The starting design is a 119-residue nanobody set against a GRAM domain-containing protein from Gammaproteobacteria, possibly a single domain of it. Residues are numbered sequentially along each chain, without antibody numbering.

Target: MESQTIKSTVAAVQNGVARADGKLSLTVSDLSFVPYNTQLGLGPYSIPRGEITKVEKCLGKGGGIMPVTRDALRITLDGGKQFEFILANPEDWLALLTA

Starting design: QVQLAETGGGLVQPGGARTLSCAASESISSFPLMGWYRQAPGKPRELVAEITSDGSTDYGDSLKGRFTISRDNAANTVNLQMNNLAPEDTALYYCNANRWRGGGFPEYWGQGTQVTVSS

Modelled complex:
Amino acid sequence: MESQTIKSTVAAVQNGVARADGKLSLTVSDLSFVPYNTQLGLGPYSIPRGEITKVEKCLGKGGGIMPVTRDALRITLDGGKQFEFILANPEDWLALLTA
Amino acid sequence: QVQLAETGGGLVQPGGARTLSCAASESISSFPLMGWYRQAPGKPRELVAEITSDGSTDYGDSLKGRFTISRDNAANTVNLQMNNLAPEDTALYYCNANRWRGGGFPEYWGQGTQVTVSS
Repeated sequence: MESQTIKSTVAAVQNGVARADGKLSLTVSDLSFVPYNTQLGLGPYSIPRGEITKVEKCLGKGGGIMPVTRDALRITLDGGKQFEFILANPEDWLALLTA
Repeated sequence: QVQLAETGGGLVQPGGARTLSCAASESISSFPLMGWYRQAPGKPRELVAEITSDGSTDYGDSLKGRFTISRDNAANTVNLQMNNLAPEDTALYYCNANRWRGGGFPEYWGQGTQVTVSS
């Protein structure tokens, strides 16, 4: 099954106080994150869309504990693992991911 | 605030070539990701090509080998060279730019330029 990129954007993944900037890309089968700086220990991630159980808006922290933006999404997988991405127009991504 | 202006659209004969240009109101070096999307009537907007600030490129799968994206820092444009155009390439072509600013990743779109490939 050949995958074509549907949409991509610059984004950040956050995990507690850690964050990494990179590119988030969506295909029909996967949501993928590739960090610009591979030495940060966050990513790359390849998330099969079939494993996603929930997508919801969340707050972006910008590398701290205080929220700095409302433009973020939380992706929950089977088994409870979560990813949080800071990105533009999270409503557009939410719609794509929950269609 | 940021404005993107597409140029280069118009009527093209099948098999022809055309270059689209996207001029930005700020330096293109401030956008780590820029690209071109297109939308044909009745279809969703789809990625045509994208380029990172370090020069890495990606293309829509149906467009491999025919389209080339590049950054021209001297002209402050992101360009799309389209070769061997066919009627299925008829669409409104949009410039897109993404960057980090103020704790978020704002996204910008141009108004689009129409490319029409005659039969």

The nanobody lies along a target strand spanning Ile6 to Ala12. Its framework Tyr37 and CDR2 Glu50 hydrogen-bond to the target's Ser8, and Glu50 also forms a salt bridge with Lys23. CDR1 covers the middle of the strand, while CDR3 reaches the target's Lys7, Arg19, Leu87 and Asn89. All structures and changes in binding described here are computed, not measured.

## Trial 1: Trp100→Arg

Carrying Trp100→Arg in CDR3, the modelled complex appears less stable than the starting one. The tryptophan packs against the target's Arg19, whereas the variant has no reliable pose. Replacing an aromatic surface with a positive charge beside another arginine is plausibly unfavorable.

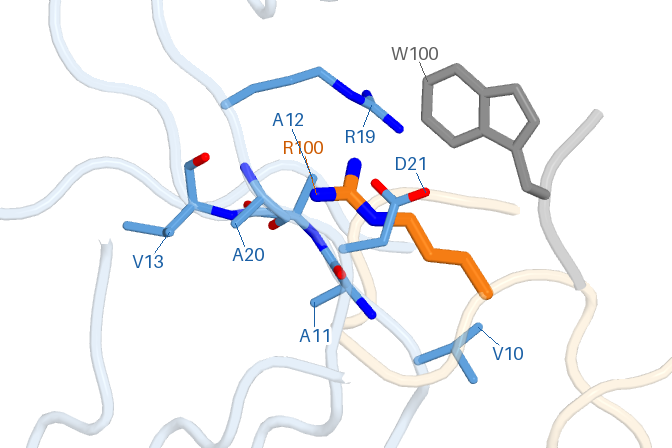
Trp100→Arg laid onto the earlier pose near target Arg19 and Asp21, with the old side chain gray, the new one orange and target residues blue. Throughout, dashed lines are the polar contacts of just the one model drawn; some don't hold up in repeat predictions, and the text doesn't count them.

## Trial 2: Asp58→Ser, Asn98→Val, Phe105→Ile

Together, Asp58→Ser, Asn98→Val and Phe105→Ile are predicted to destabilize the complex. Beforehand, Asp58 in CDR2 only grazes the target, while in CDR3 Asn98 hydrogen-bonds to target Thr9 and Phe105 covers Val10, Ala11, Ala12 and Leu87. Valine cannot make that side-chain bond, but the variant's placement is uncertain and no single mutation can be blamed.

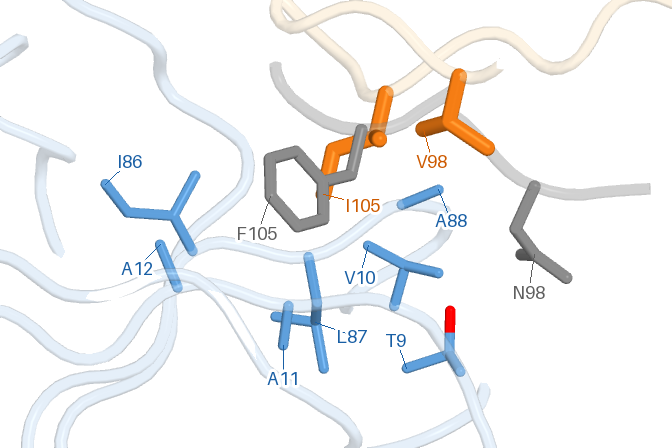
Phe105→Ile and Asn98→Val beside target Thr9, Val10 and Leu87.

## Trial 3: Pro106→Lys

The Pro106→Lys variant is predicted to bind far more strongly than the starting design and becomes the best design so far. Both residues at this CDR3 position merely brush the target's Ala88, and a distant new backbone hydrogen bond between binder Asp61 and target Gln4 explains little. Removing proline's backbone constraint may let the loop settle better.

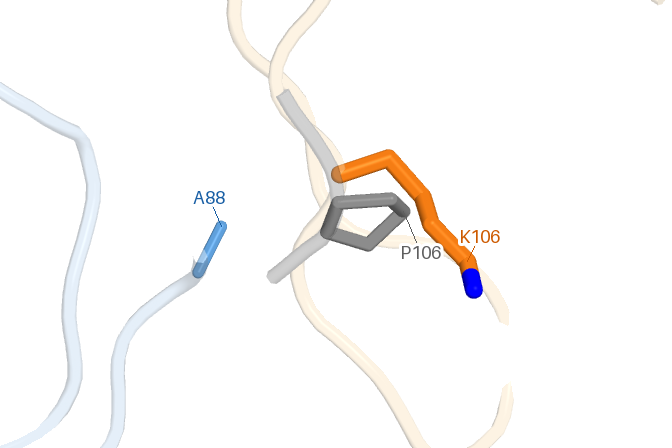
Pro106→Lys beside target Ala88.

## Trial 4: Leu33→Tyr

With Leu33→Tyr in CDR1, the computed complex looks less stable than the best design so far. Leucine packs on the target's Thr9, Val10 and Lys23. Tyrosine keeps Val10, reaches Tyr36 and hydrogen-bonds to Asp21, but the binder shifts. Despite other new contacts, its framework loses hold of target Thr5, Lys7 and Ser8, suggesting that the ring does not fit the original arrangement.

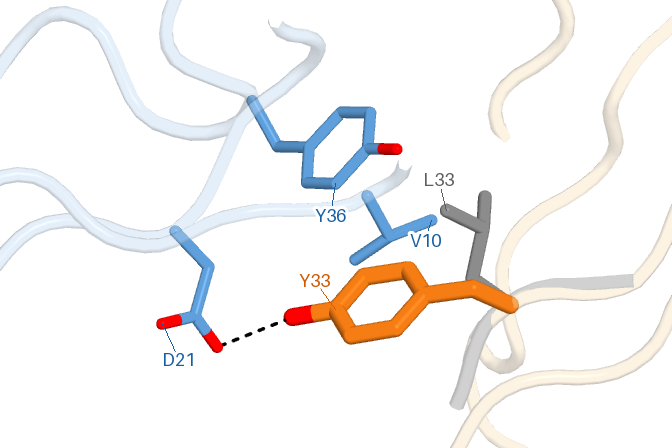
Leu33→Tyr near target Val10, Asp21 and Tyr36, with the old binder laid onto the new pose.

## Trial 5: Leu33→Asn

Leu33→Asn is expected to destabilize the complex severely. No dependable pose emerges. Asparagine is close to leucine in size but polar, so it probably suits the target's Val10 and the hydrocarbon stem of Lys23 poorly.

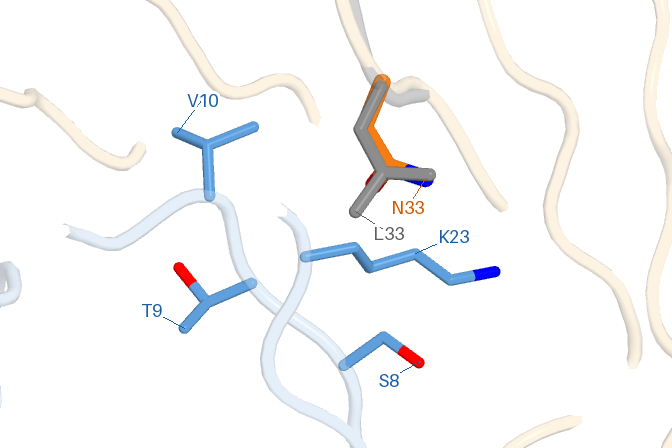
Leu33→Asn laid onto the earlier pose near target Thr9, Val10 and Lys23.

## Trial 6: Gly103→Tyr

It seems from the prediction that the Gly103→Tyr variant binds more strongly than the best design so far, and it is carried forward. Glycine at this CDR3 position scarcely reaches the target's Val68; tyrosine packs against it and makes a backbone hydrogen bond to Arg19. The binder's Trp100 also gains packing and a hydrogen bond with target Asp21, although the recent bond to Gln4 disappears.

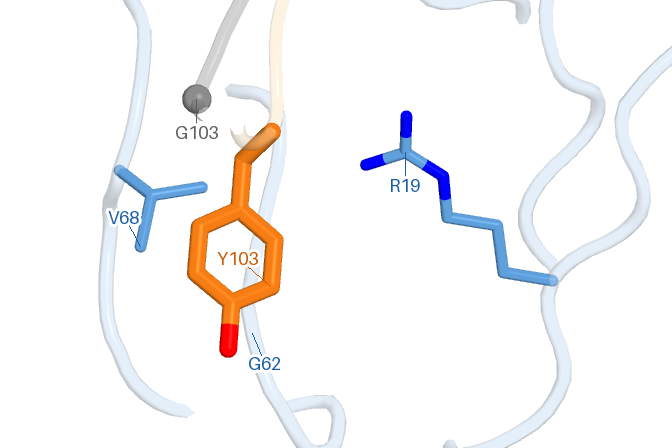
Gly103→Tyr beside target Arg19, Gly62 and Val68.

## Trial 7: Lys106→Gly

Carrying Lys106→Gly, the modelled complex appears more stable than the best design so far, so glycine is kept. The position still only skims target Ala88, but the binder's Trp100 now packs on target Val10. The lysine side chain is evidently dispensable, and the benefit may come through loop conformation.

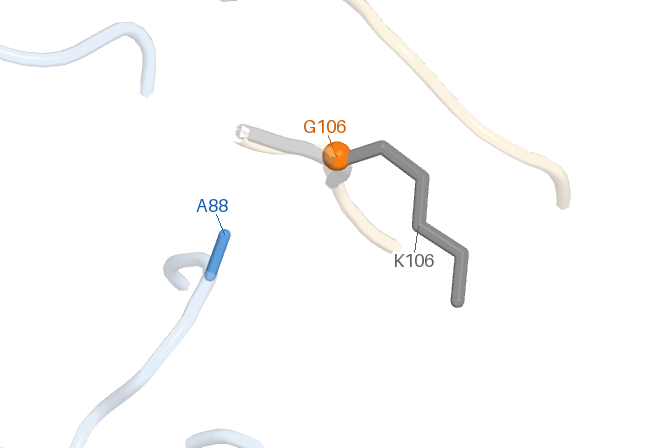
Lys106→Gly beside target Ala88.

## Trial 8: Leu33→Glu

The predicted outcome of Leu33→Glu is a much less stable complex. Of leucine's contacts with target Ser8, Thr9, Val10 and Lys23, glutamate retains only Val10. It forms no salt bridge with Lys23, so a charge seems to replace useful packing without compensation.

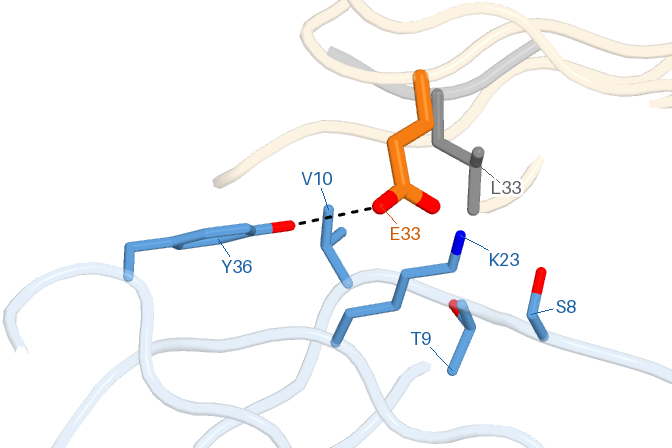
Leu33→Glu beside target Ser8, Thr9, Val10 and Lys23.

## Trial 9: Tyr103→Gly

The Tyr103→Gly variant is computed to bind less strongly than the best design so far. The backbone bond to target Arg19 survives, but packing on Val68 is lost, as is the contact of binder Trp100 with target Val10. This reversal suggests that the ring itself contributes.

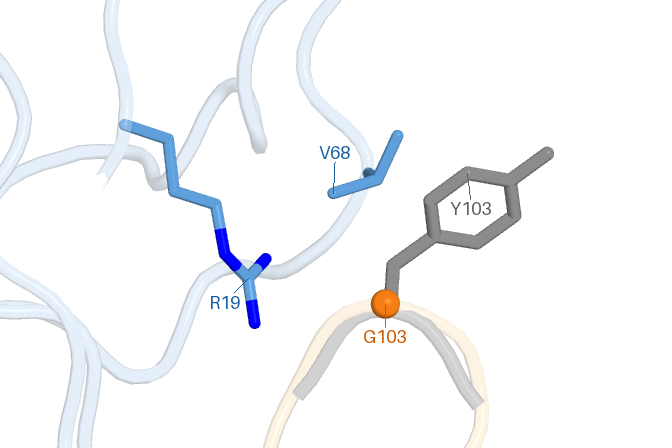
Tyr103→Gly beside target Arg19 and Val68.

## Trial 10: Asp58→Tyr, Asn98→Ser, Phe105→Tyr

With Asp58→Tyr, Asn98→Ser and Phe105→Tyr, the complex is predicted to be less stable than the best design so far. Tyr58 bonds to the backbone of target Thr5, replacing aspartate's bond to that residue, and Ser98 trades the Thr9 bond for one to Val10's backbone. Tyr105 keeps its packing and adds bonds to target Ala12, Arg19 and Asp21. Meanwhile, binder residues 100 and 103 lose their bonds to Asp21 and Arg19, so the new bonds may partly displace existing ones.

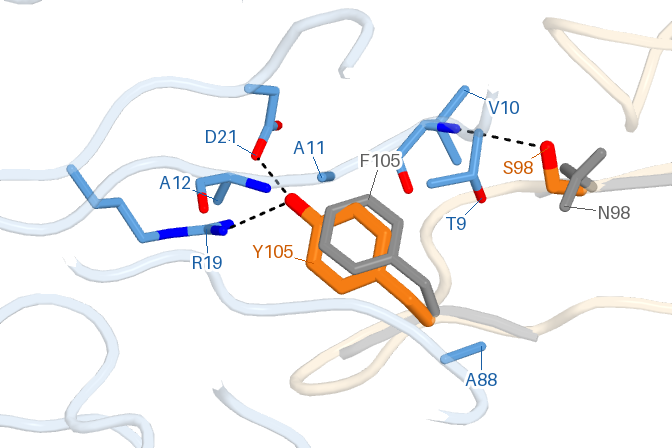
Phe105→Tyr and Asn98→Ser near target Thr9, Val10, Arg19 and Asp21.

## Trial 11: Phe105→Leu

Phe105→Leu greatly destabilizes the modelled complex. Phenylalanine now spans the target's Val10 to Ala12 and Ile86 to Ala88, whereas leucine misses Ala12 and Ile86. Poorer coverage of this nonpolar patch may contribute, with no new contacts to offset it.

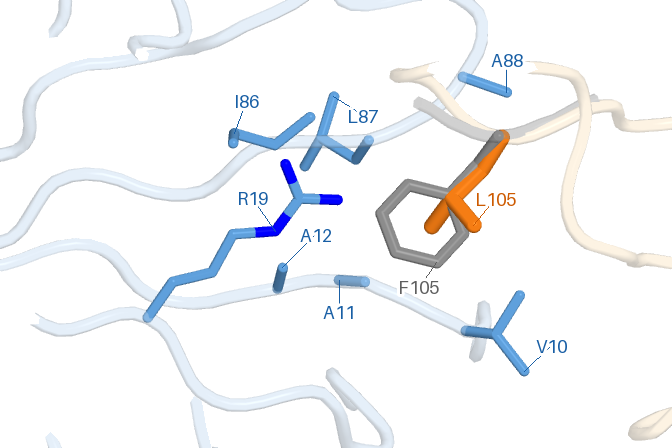
Phe105→Leu beside target Val10, Ala12, Ile86 and Leu87.

## Trial 12: Phe105→Val

The Phe105→Val variant is expected to bind about as strongly as the best design so far and is not adopted. Valine covers even less than leucine, touching only target Val10, Leu87 and Ala88, so size alone cannot explain this position. The binder's Trp100 may compensate: it gives up its bond to target Asp21, but bonds to Ala11's backbone and packs on Gly22.

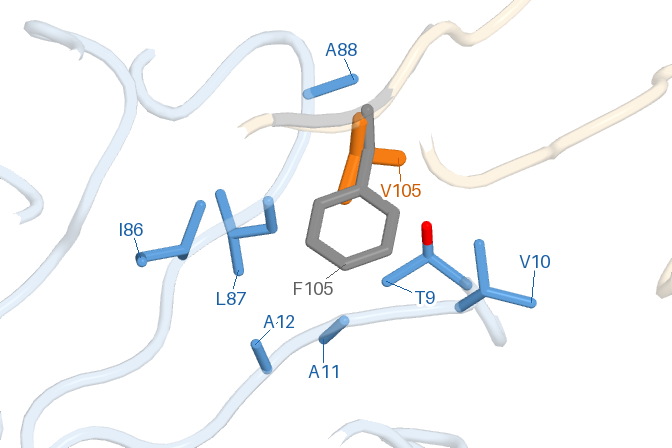
Phe105→Val beside target Val10, Leu87 and Ala88.

## Trial 13: Phe105→Tyr

Carrying Phe105→Tyr alone, the computed complex appears less stable than the best design so far. The ring keeps its packing and gains hydrogen bonds to the target's Asp21 and Ala11 backbone, while binder Trp100 loses contact with target Val10. Those bonds may not repay the cost of burying a hydroxyl and disturbing the tryptophan.

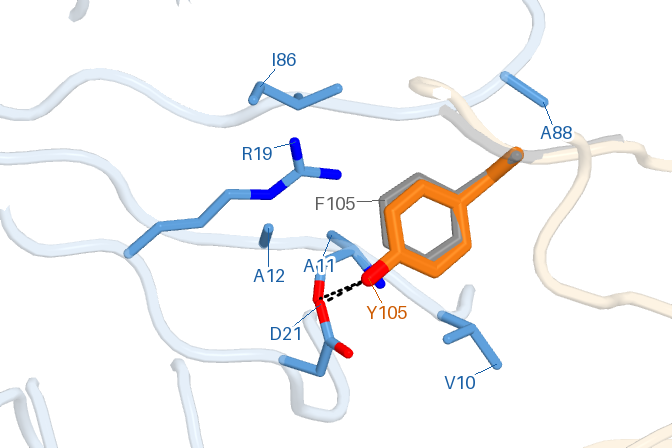
Phe105→Tyr beside target Val10, Ala11 and Asp21.

## Trial 14: Gly106→Tyr

Gly106→Tyr leaves predicted stability essentially unchanged, and glycine stays. Even this large side chain hardly meets target Ala88. The binder's Tyr103 gains packing on target Gly62 but loses its backbone bond to Arg19, again suggesting that position 106 acts indirectly.

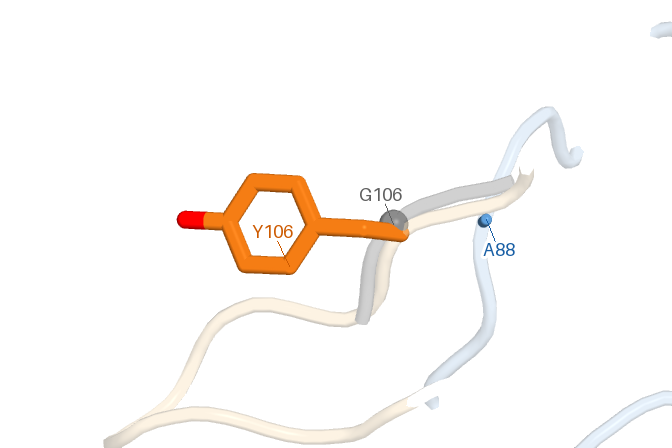
Gly106→Tyr beside target Ala88.

## Trial 15: Glu107→Asp

The Glu107→Asp variant is predicted to bind far less strongly than the best design so far. Glutamate in CDR3 forms a salt bridge with target Lys7 and a hydrogen bond with Asn89, despite the like charge of nearby Asp92. Aspartate, one carbon shorter, makes neither, so reach appears essential. The loop also loses bonds to target Arg19 and Asp21, and a new salt bridge between binder Asp58 and target Lys23 does not compensate.

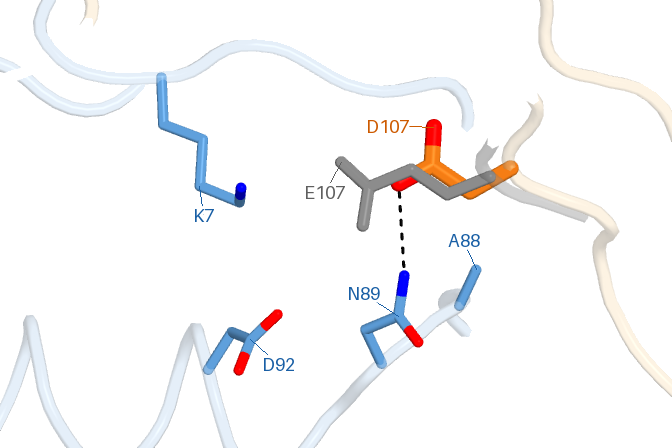
Glu107→Asp beside target Lys7, Asn89 and Asp92.

## Trial 16: Tyr59→Phe, Tyr103→Trp, Gly104→Phe

With Tyr59→Phe, Tyr103→Trp and Gly104→Phe, the modelled complex appears more stable than the best design so far, and all three are kept. Trp103 extends tyrosine's packing on target Val68 to Arg19, Lys61, Gly62 and Ile86. Binder Gly102 takes over the backbone bond to Arg19, and Phe105 packs against that arginine, though Pro32 leaves target Val10. Positions 59 and 104 go from marginal contacts to no consistent ones. The broader tryptophan ring is a plausible cause, but no variant isolates it.

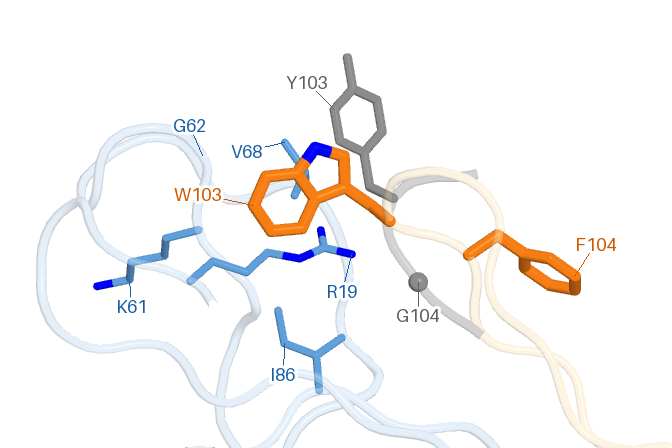
Tyr103→Trp and Gly104→Phe near target Arg19, Lys61, Val68 and Ile86.

## Trial 17: Leu33→Gly, Thr52→Arg, Gly106→Ser

Combining Leu33→Gly, Thr52→Arg and Gly106→Ser sharply destabilizes the predicted complex. The variant cannot be placed with confidence. Glycine removes the side chain that packs on target Ser8, Thr9 and Lys23, and arginine brings positive charge to a CDR2 position bordering that lysine. Either could be costly, but their effects cannot be separated from each other or from the serine's.

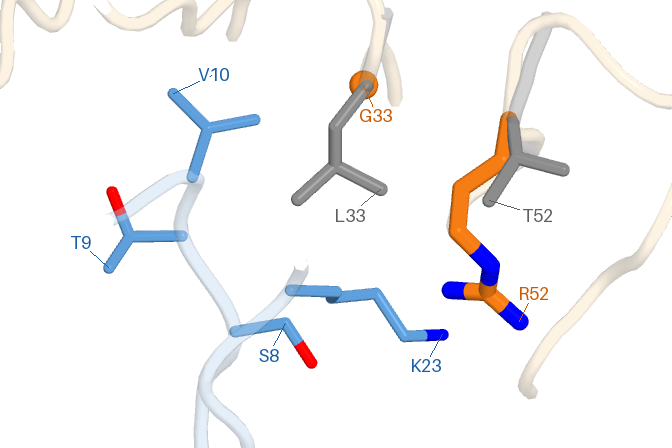
Leu33→Gly and Thr52→Arg laid onto the earlier pose near target Ser8, Thr9 and Lys23.

## The resulting design

The best design overall comes from trial 16 and differs from the start by Tyr59→Phe, Gly103→Trp, Gly104→Phe and Pro106→Gly. Its interface is modelled confidently, and it is predicted to bind far more strongly than the starting design.

Final design: QVQLAETGGGLVQPGGARTLSCAASESISSFPLMGWYRQAPGKPRELVAEITSDGSTDFGDSLKGRFTISRDNAANTVNLQMNNLAPEDTALYYCNANRWRGWFFGEYWGQGTQVTVSS

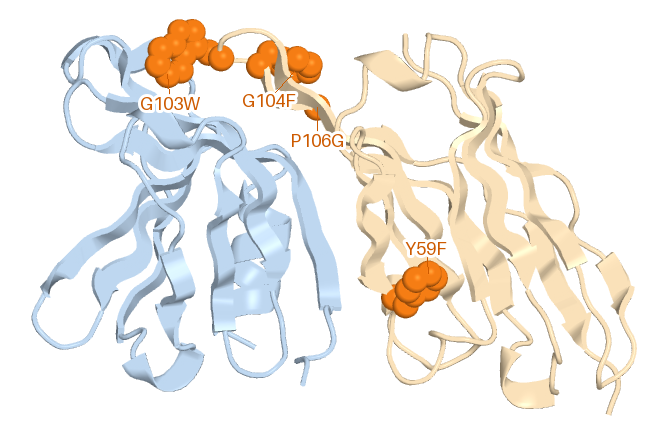
The whole final complex, with the target pale blue, the binder pale orange and side chains that differ from the start as orange spheres.

The predictions favor a binder that holds the target's Ile6 to Ala12 strand with Leu33, flanked by the polar contacts of Tyr37, Glu50 and Asn98, although these three are not varied individually. In CDR3, they favor tryptophan at 100 near target Asp21, a large aromatic at 103 over Val68, and phenylalanine at 105 on the patch between Val10 and Leu87, where valine is also tolerated. Position 107 calls for glutamate's reach to target Lys7 and Asn89, while 106 accepts glycine or tyrosine about equally.

They disfavor polar, charged or bulky replacements at 33, arginine at 100, leucine or tyrosine at 105, proline at 106 and a shorter acid at 107. Extra hydrogen bonds bring no predicted advantage here when they come at the expense of established contacts.